An antibody Fv against a ubiquitin-like domain-containing protein from Emiliania huxleyi

The binder covers a face of the Emiliania huxleyi ubiquitin-like domain-containing protein where strands run beside a helix. A hydrophobic patch lies between them, bordered by lysines, an arginine and polar loops. Nothing here is measured: structures and outcomes alike are computed.

Target sequence: MADEAKPEVNKINVRVKNQGGEEIHFALKSTTKLSKMMQAYADRQGQPVDSFRFVFDGERLNPDHTVDDAGLEDQDSIDAFQEQVGGHADKERAAPSFGK

Starting Fv: VH: EVQLQESGPSLVKPSQTLSLTCSVTGDDVRYGEWSWIRKFPGNKLEYMGYIDFEGDTGYHPSLKSRISITRDTSKNQYYLQLNSVTTEDTATYYCASLGPFVWGAGTTVTVSS VL: DIVLTQSPATLSVTPGDSVSLSCRASQSVGSRLHWYQQKSHESPRLLIKYASTLESGIPSRFSGSGSGTDFTLSINSVETEDFGMYFCQQRYGGLYTFGGGTKLEIK

Backbone model:
Amino acid sequence: MADEAKPEVNKINVRVKNQGGEEIHFALKSTTKLSKMMQAYADRQGQPVDSFRFVFDGERLNPDHTVDDAGLEDQDSIDAFQEQVGGHADKERAAPSFGK
Amino acid sequence: EVQLQESGPSLVKPSQTLSLTCSVTGDDVRYGEWSWIRKFPGNKLEYMGYIDFEGDTGYHPSLKSRISITRDTSKNQYYLQLNSVTTEDTATYYCASLGPFVWGAGTTVTVSS
Amino acid sequence: DIVLTQSPATLSVTPGDSVSLSCRASQSVGSRLHWYQQKSHESPRLLIKYASTLESGIPSRFSGSGSGTDFTLSINSVETEDFGMYFCQQRYGGLYTFGGGTKLEIK
């Protein structure tokens, strides 16, 4: 009787794309912390989450933010850049926050 | 390419539990949102519920007391359990991935004595 | 719970006719409304996603329009393979509910 106390939690579909063009689709609640998505992505890749940088709209995403805090909307794309592995320094260009 | 395939019994007796399995290939059941949908003989579709990558579930209100959706990430499968079935649960059951809009082929389950 | 009301329930037409099918939502769903075709003994087939985006491989005689609460699926010059059930689905919030369907049948 019924729906007056139910919190509304929207879900959005976002894509996480790597440099090789692979896409993984996530269905995220607006209240989901980004660290949860980042960890799930890293687990799929078999790599530590620290080895990835996640960028949306030119800005590095904060793992402590929620989907809503980050301003993510349905159909948005997140770029995942992998940190250098194996000591090739010229392959790694950590983008420490170009979009501020 | 993502493919989903339902498996389980085609005949279940009233008052028993219907258990179905969805096997996923070409994707990882850990991510996205995985759902069960059924089509009744009168061509009505019902969204039964989901399990998402956080492990949270949502269920149709009319089924809430007797439905369970679970997954096994090591087998890349997810499951439907529907308790205390009646003849009104006779339907074609589909698993579906709602992010990429992929559906299984469906499995017809008849509830009769 | 977002209710989708499809009309008409049945639409009888001759091949070559152009038709429009209605889906109305009980609250705004933005553009997160999708259309499916289902023929006997087949899985639903996605036709239109996000109100107006034609799915790859679907003939251009299908089109979708609308936003918010009022949506239309149009079929320009119905072909014999188009007869069957048509469903709308919202993926905006809550459980992703379906409309009651429109049966497109030969006159």

Numbering is sequential along each chain and follows no antibody scheme. At the start, heavy-chain Y31 and F53 rest on the patch around target F26 and A40. Heavy-chain E33 and D52 pair with target K11, and heavy-chain E54 and D56 with target K29. The light chain reaches target K11, D74 and Q75.

Step 1 is heavy-chain Y31F, in CDR-H1, which appears to boost predicted binding over the start. The tyrosine lies against target I24, F26, A40 and R44 and hydrogen-bonds to the A40 backbone. Phenylalanine keeps those neighbours, gives up that bond and gains a backbone-to-backbone bond with target A27. Without the hydroxyl, the residue may settle better against the strand. The replacement carries forward.

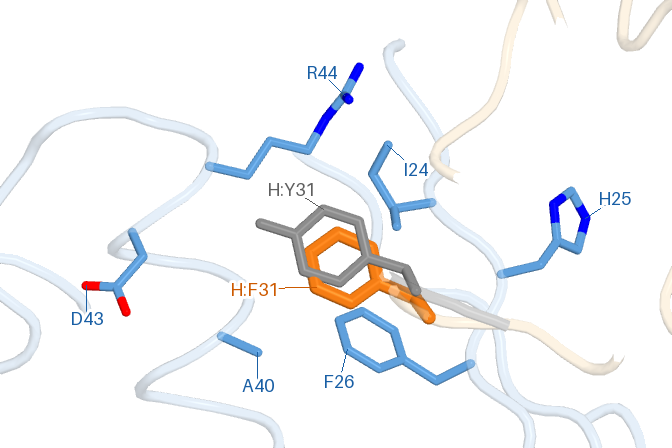
Heavy-chain Y31F, with the old side chain gray, the new one orange, and target residues including I24, F26, A40 and R44 blue. Throughout, dashed lines are the polar contacts of just the one model drawn; a bond that most other predictions lack is treated as absent in the text.

Step 2 compares heavy-chain G32Q with the running best, and the computed outcome is negative for binding. The glycine only grazes target H25 and A27, and with glutamine the complex cannot be placed reliably. There may be too little room for a side chain so near the strand. Glycine stays.

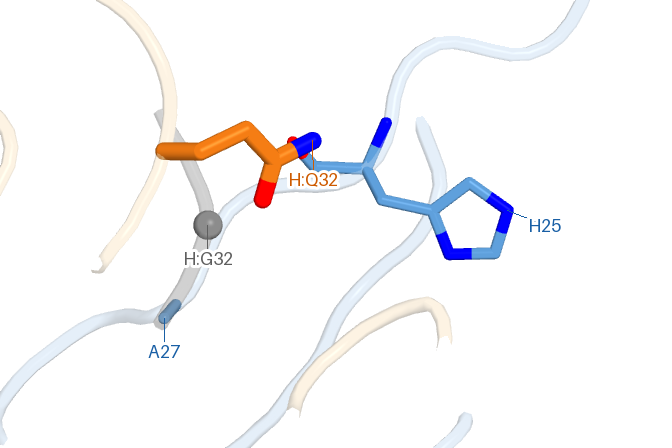
Heavy-chain G32Q beside target H25 and A27.

In step 3, under the heavy-chain G99N variant, interaction with the target is predicted to be disfavoured. This CDR-H3 glycine makes faint contact with target N13 and Q75. Asparagine could in principle hydrogen-bond to either, but no dependable arrangement emerges. The loop may need glycine's small size or backbone freedom, and the replacement is dropped.

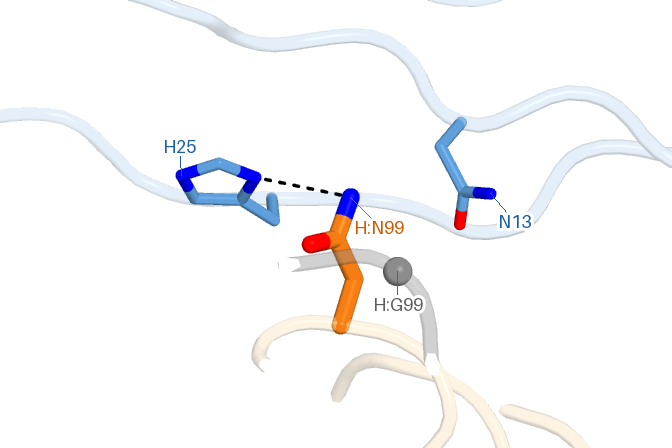
Heavy-chain G99N near target N13 and H25.

Step 4, variant heavy-chain E54D, gives a large loss of predicted affinity. The CDR-H2 glutamate lies along target K29 and K36, forms a salt bridge with K36 and hydrogen-bonds to target T32. Aspartate keeps the charge but is one methylene shorter, and the variant's pose is uncertain. Reach may matter in this design, which keeps its glutamate.

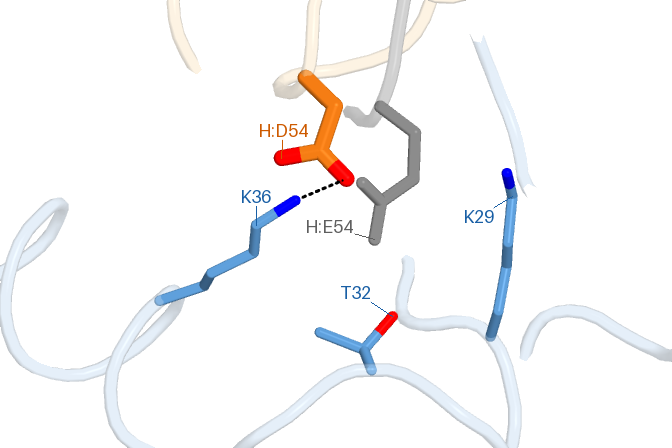
Heavy-chain E54D among target K29, T32 and K36.

The short version for step 5, heavy-chain D27F: much worse binding is expected. The CDR-H1 aspartate hydrogen-bonds to target H25, while the phenylalanine variant has no trustworthy placement. A bulky, uncharged ring probably suits this polar spot poorly. The running best is unchanged.

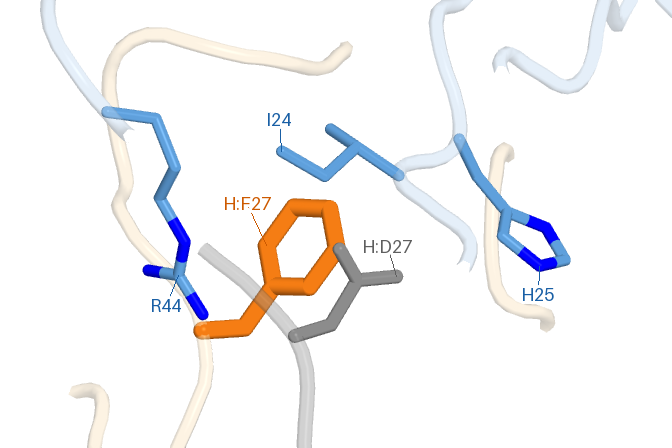
Heavy-chain D27F with target I24, H25 and R44.

Step 6 is heavy-chain P100R, in CDR-H3, which appears to boost modelled binding greatly. Both proline and arginine rest against target H25. Elsewhere, heavy-chain Y50 gains a hydrogen bond to target K11, and heavy-chain D27 loses its bond to target H25. Arginine offers the histidine a flat, hydrogen-bonding group, and removing proline may relax the loop, though the contacts hardly explain so large a gain. This becomes the running best.

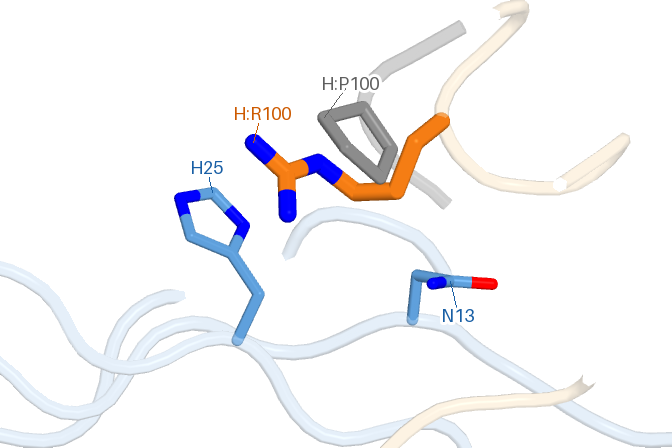
Heavy-chain P100R beside target N13 and H25.

Step 7 sets heavy-chain R100K against the running best, and the computed outcome is strongly negative for binding. Lysine touches target H25 as arginine does, so the contacts leave the difference unexplained. Positive charge alone seems insufficient, which points to the shape or hydrogen bonding of the guanidinium group. Arginine stays.

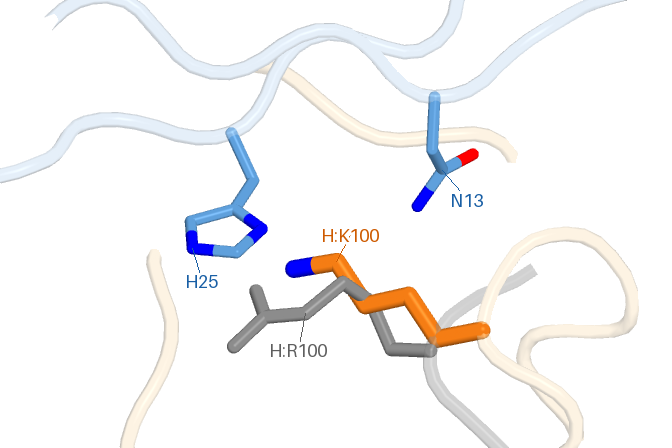
Heavy-chain R100K beside target N13 and H25.

In step 8, under the heavy-chain D52Y variant, interaction is predicted to be strongly disfavoured. The CDR-H2 aspartate forms a salt bridge with target K11. Tyrosine spreads over target K11, A27, L28 and K29 and bonds to the L28 backbone, and the light chain gains polar contacts too. However, the salt bridge goes, heavy-chain Y50 loses its bond to target K11, and heavy-chain E54 no longer lies along target K29 and K36. Broader contact apparently cannot repay the lost charge pair and disturbed neighbours. Aspartate stays.

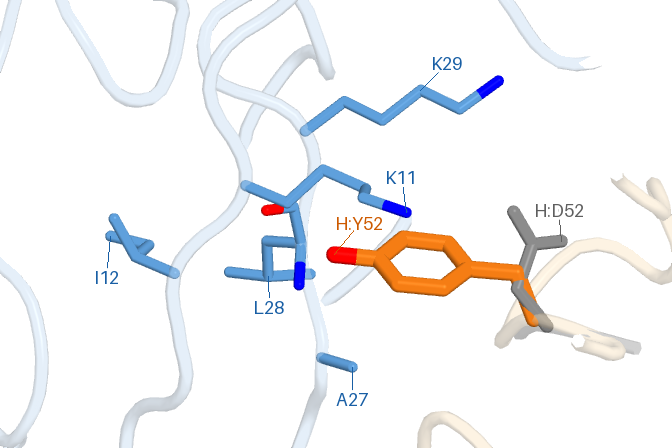
Heavy-chain D52Y with target K11, A27, L28 and K29.

Step 9, variant heavy-chain F31W, brings a large loss of predicted affinity. Phenylalanine fits among target I24, F26, A40 and R44 with its backbone bonded to target A27, whereas tryptophan leaves the docking unresolved. The double ring is probably too big for the site, and it is not kept.

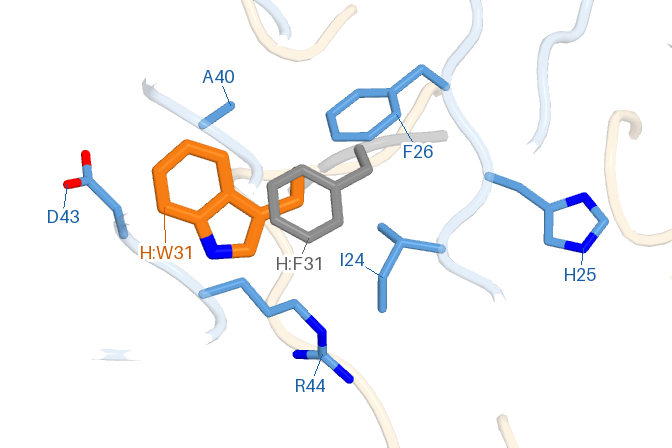
Heavy-chain F31W among target I24, F26, A40 and R44.

The short version for step 10, light-chain Y50L together with light-chain Y92F: better binding is expected. In CDR-L2, Y50 hydrogen-bonds to target D74 and Q75, while leucine holds no lasting contact. In CDR-L3, Y92 only brushes target E8 and N10, while phenylalanine sits against N10. Light-chain R32 also closes onto target N10, and light-chain R91 gains a salt bridge with target D74. The light chain may be seating better overall, but neither replacement is tested alone. Both carry forward.

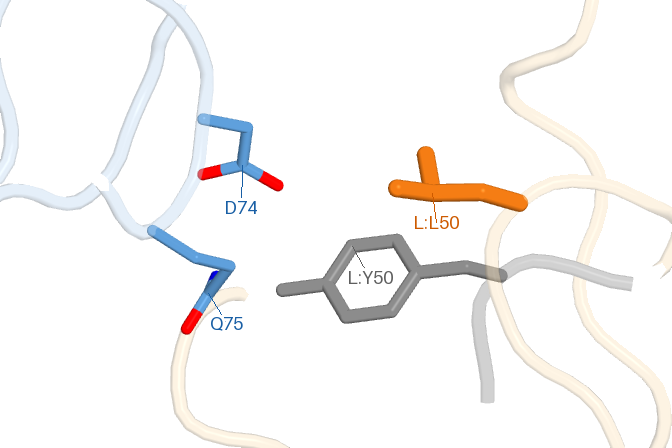
Light-chain Y50L near target D74 and Q75.

Step 11 is heavy-chain D27L, which appears to compromise predicted binding severely. The aspartate now only skims target H25, and leucine makes fuller contact with it. Yet heavy-chain D52 loses its packing and salt bridge with target K11, and light-chain R32 comes off target N10. A local gain seems to cost contacts across the interface, so the running best stands.

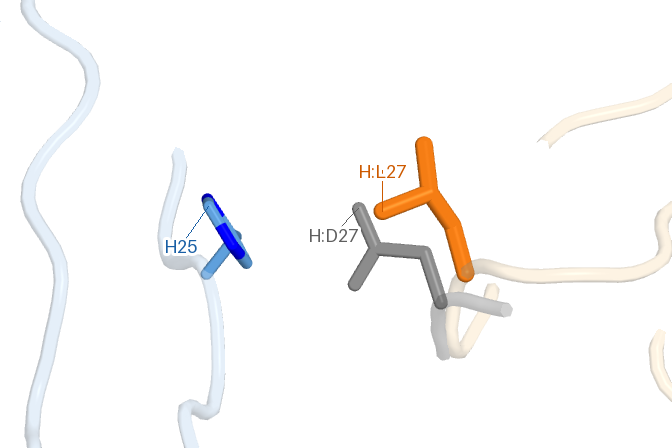
Heavy-chain D27L beside target H25.

Step 12 compares heavy-chain F31Y plus heavy-chain E33N with the running best, and the computed outcome is strongly negative for binding. Beforehand, F31 occupies the hydrophobic patch and E33 forms a salt bridge with target K11; afterwards, neither position can be placed with confidence. The pair reverses step 1 and removes a charge partner of that lysine. Both may hurt, but their shares cannot be separated, and neither is kept.

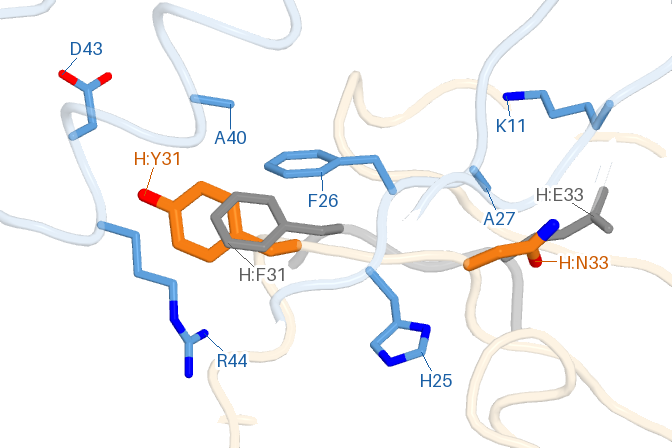
Heavy-chain F31Y and E33N with target K11, F26, A27, A40 and R44.

In step 13, under the light-chain R91K variant, interaction is predicted to be disfavoured. Arginine links the target's K11 backbone, N13 and D74, whereas lysine scarcely reaches K11. Light-chain F92 and G93 also lose their contacts with target N10, although light-chain R32 gains a hydrogen bond there. A single amine probably cannot span the partners that a branched guanidinium serves. Arginine stays.

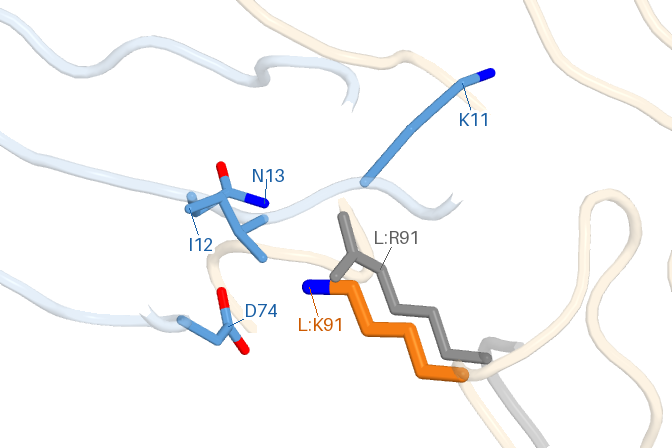
Light-chain R91K among target K11, N13 and D74.

Step 14, variant heavy-chain D56Y, leads to a large loss of predicted affinity. This CDR-H2 aspartate forms salt bridges with target K6 and K29, and the tyrosine variant finds no reliable pose. A neutral ring is presumably a poor substitute for an acid between lysines. The replacement is dropped.

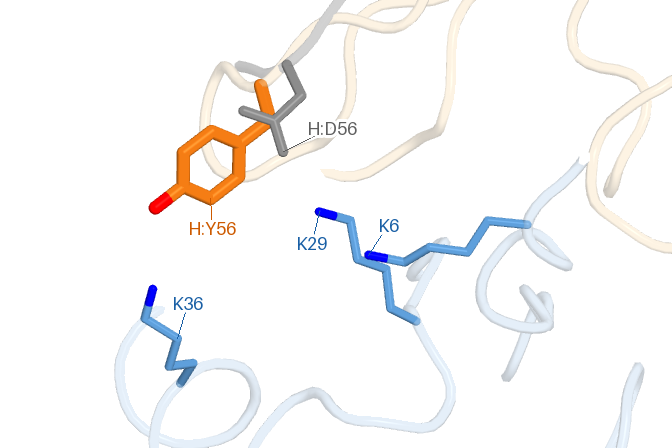
Heavy-chain D56Y near target K6, K29 and K36.

The short version for step 15, heavy-chain D27R: much worse binding is expected. The aspartate's contact with target H25 is marginal, yet with arginine the binding geometry becomes uncertain. Phenylalanine, leucine and arginine all add bulk and remove a negative charge, so small size or attraction to this basic face may be what counts. Aspartate stays.

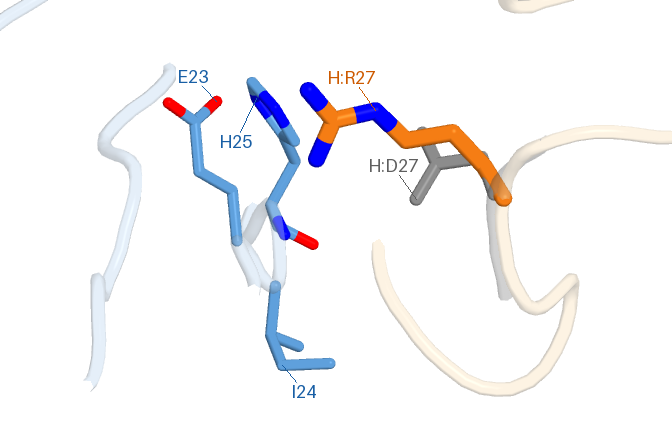
Heavy-chain D27R laid onto the earlier design's pose, with target E23, I24 and H25.

Step 16 combines heavy-chain Y50E and heavy-chain E54T, which together appear to compromise modelled binding severely. Position 50 goes from a glancing contact with target K11 to a salt bridge. Position 54 gives up salt bridges with target K29 and K36 and a hydrogen bond to target T32, leaving threonine just within reach of K36. The binder shifts: new contacts form, but heavy-chain F31 loses its backbone bond to target A27, and heavy-chain E33 and D52 stop packing against target K11. Lost charge pairs or crowded acids could be responsible, and neither replacement is isolated or kept.

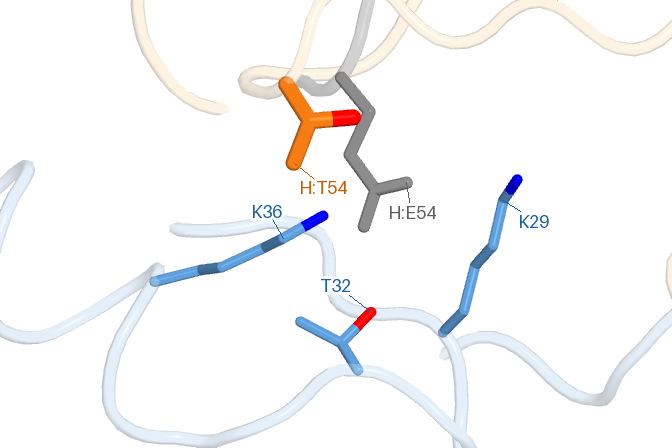
Heavy-chain E54T among target K29, T32 and K36.

Step 17 sets heavy-chain E54D against the present running best, and the computed outcome is about flat for binding. Aspartate keeps the salt bridges with target K29 and K36 but loses the packing along them and the bond to target T32. Light-chain R91 also loses its bond to target N13. The same replacement is costly in step 4, so tolerance of the shorter acid seems to depend on the rest of the interface. Glutamate stays.

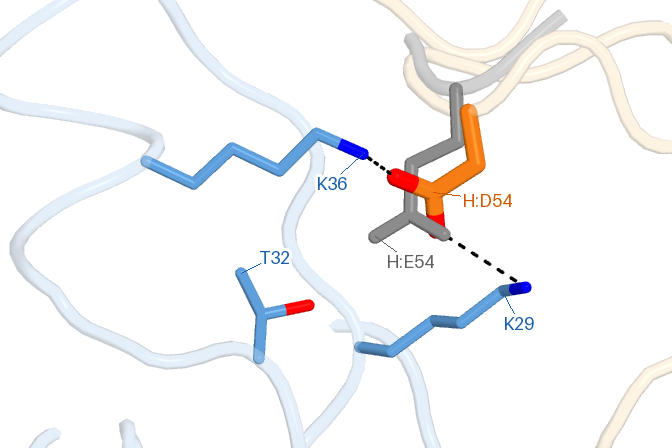
Heavy-chain E54D with target K29, T32 and K36.

The best design overall is the one from step 10, carrying heavy-chain Y31F and P100R with light-chain Y50L and Y92F. It is predicted to bind far better than the start, and its interface is modelled with confidence.

Final Fv: VH: EVQLQESGPSLVKPSQTLSLTCSVTGDDVRFGEWSWIRKFPGNKLEYMGYIDFEGDTGYHPSLKSRISITRDTSKNQYYLQLNSVTTEDTATYYCASLGRFVWGAGTTVTVSS VL: DIVLTQSPATLSVTPGDSVSLSCRASQSVGSRLHWYQQKSHESPRLLIKLASTLESGIPSRFSGSGSGTDFTLSINSVETEDFGMYFCQQRFGGLYTFGGGTKLEIK

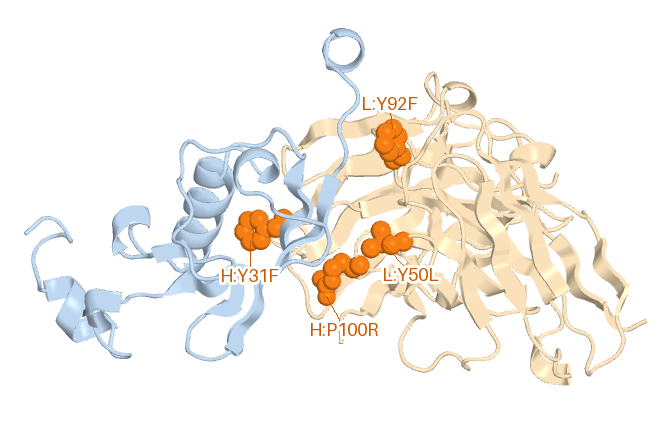
The whole final complex, with the target pale blue, the binder pale orange and the side chains that differ from the start as orange spheres.

The predictions favour aromatic rings on the target's hydrophobic patch, with acids facing the nearby lysines. Heavy-chain position 31 does better with phenylalanine than with tyrosine or tryptophan, and heavy-chain F53, never varied, covers target F26, L28, K36 and A40. Heavy-chain E33 and D52 hold target K11, heavy-chain D56 pairs with target K6 and K29, and heavy-chain position 54 pairs with target K29 and K36, where glutamate is the safer acid.

Along the polar strands and loops, they favour arginine over lysine, both at heavy-chain 100 against target H25 and at light-chain 91 against target N13, D74 and the K11 backbone. Light-chain L50 and F92 are supported only as a pair, with the phenylalanine on target N10.

The changes to avoid, on these predictions, are enlarging heavy-chain G32 or G99, trading the lysine-facing acids for neutral side chains, and putting a bulky hydrophobic or basic residue in place of heavy-chain D27. Added local contact does not appear to pay when it costs the existing salt bridges.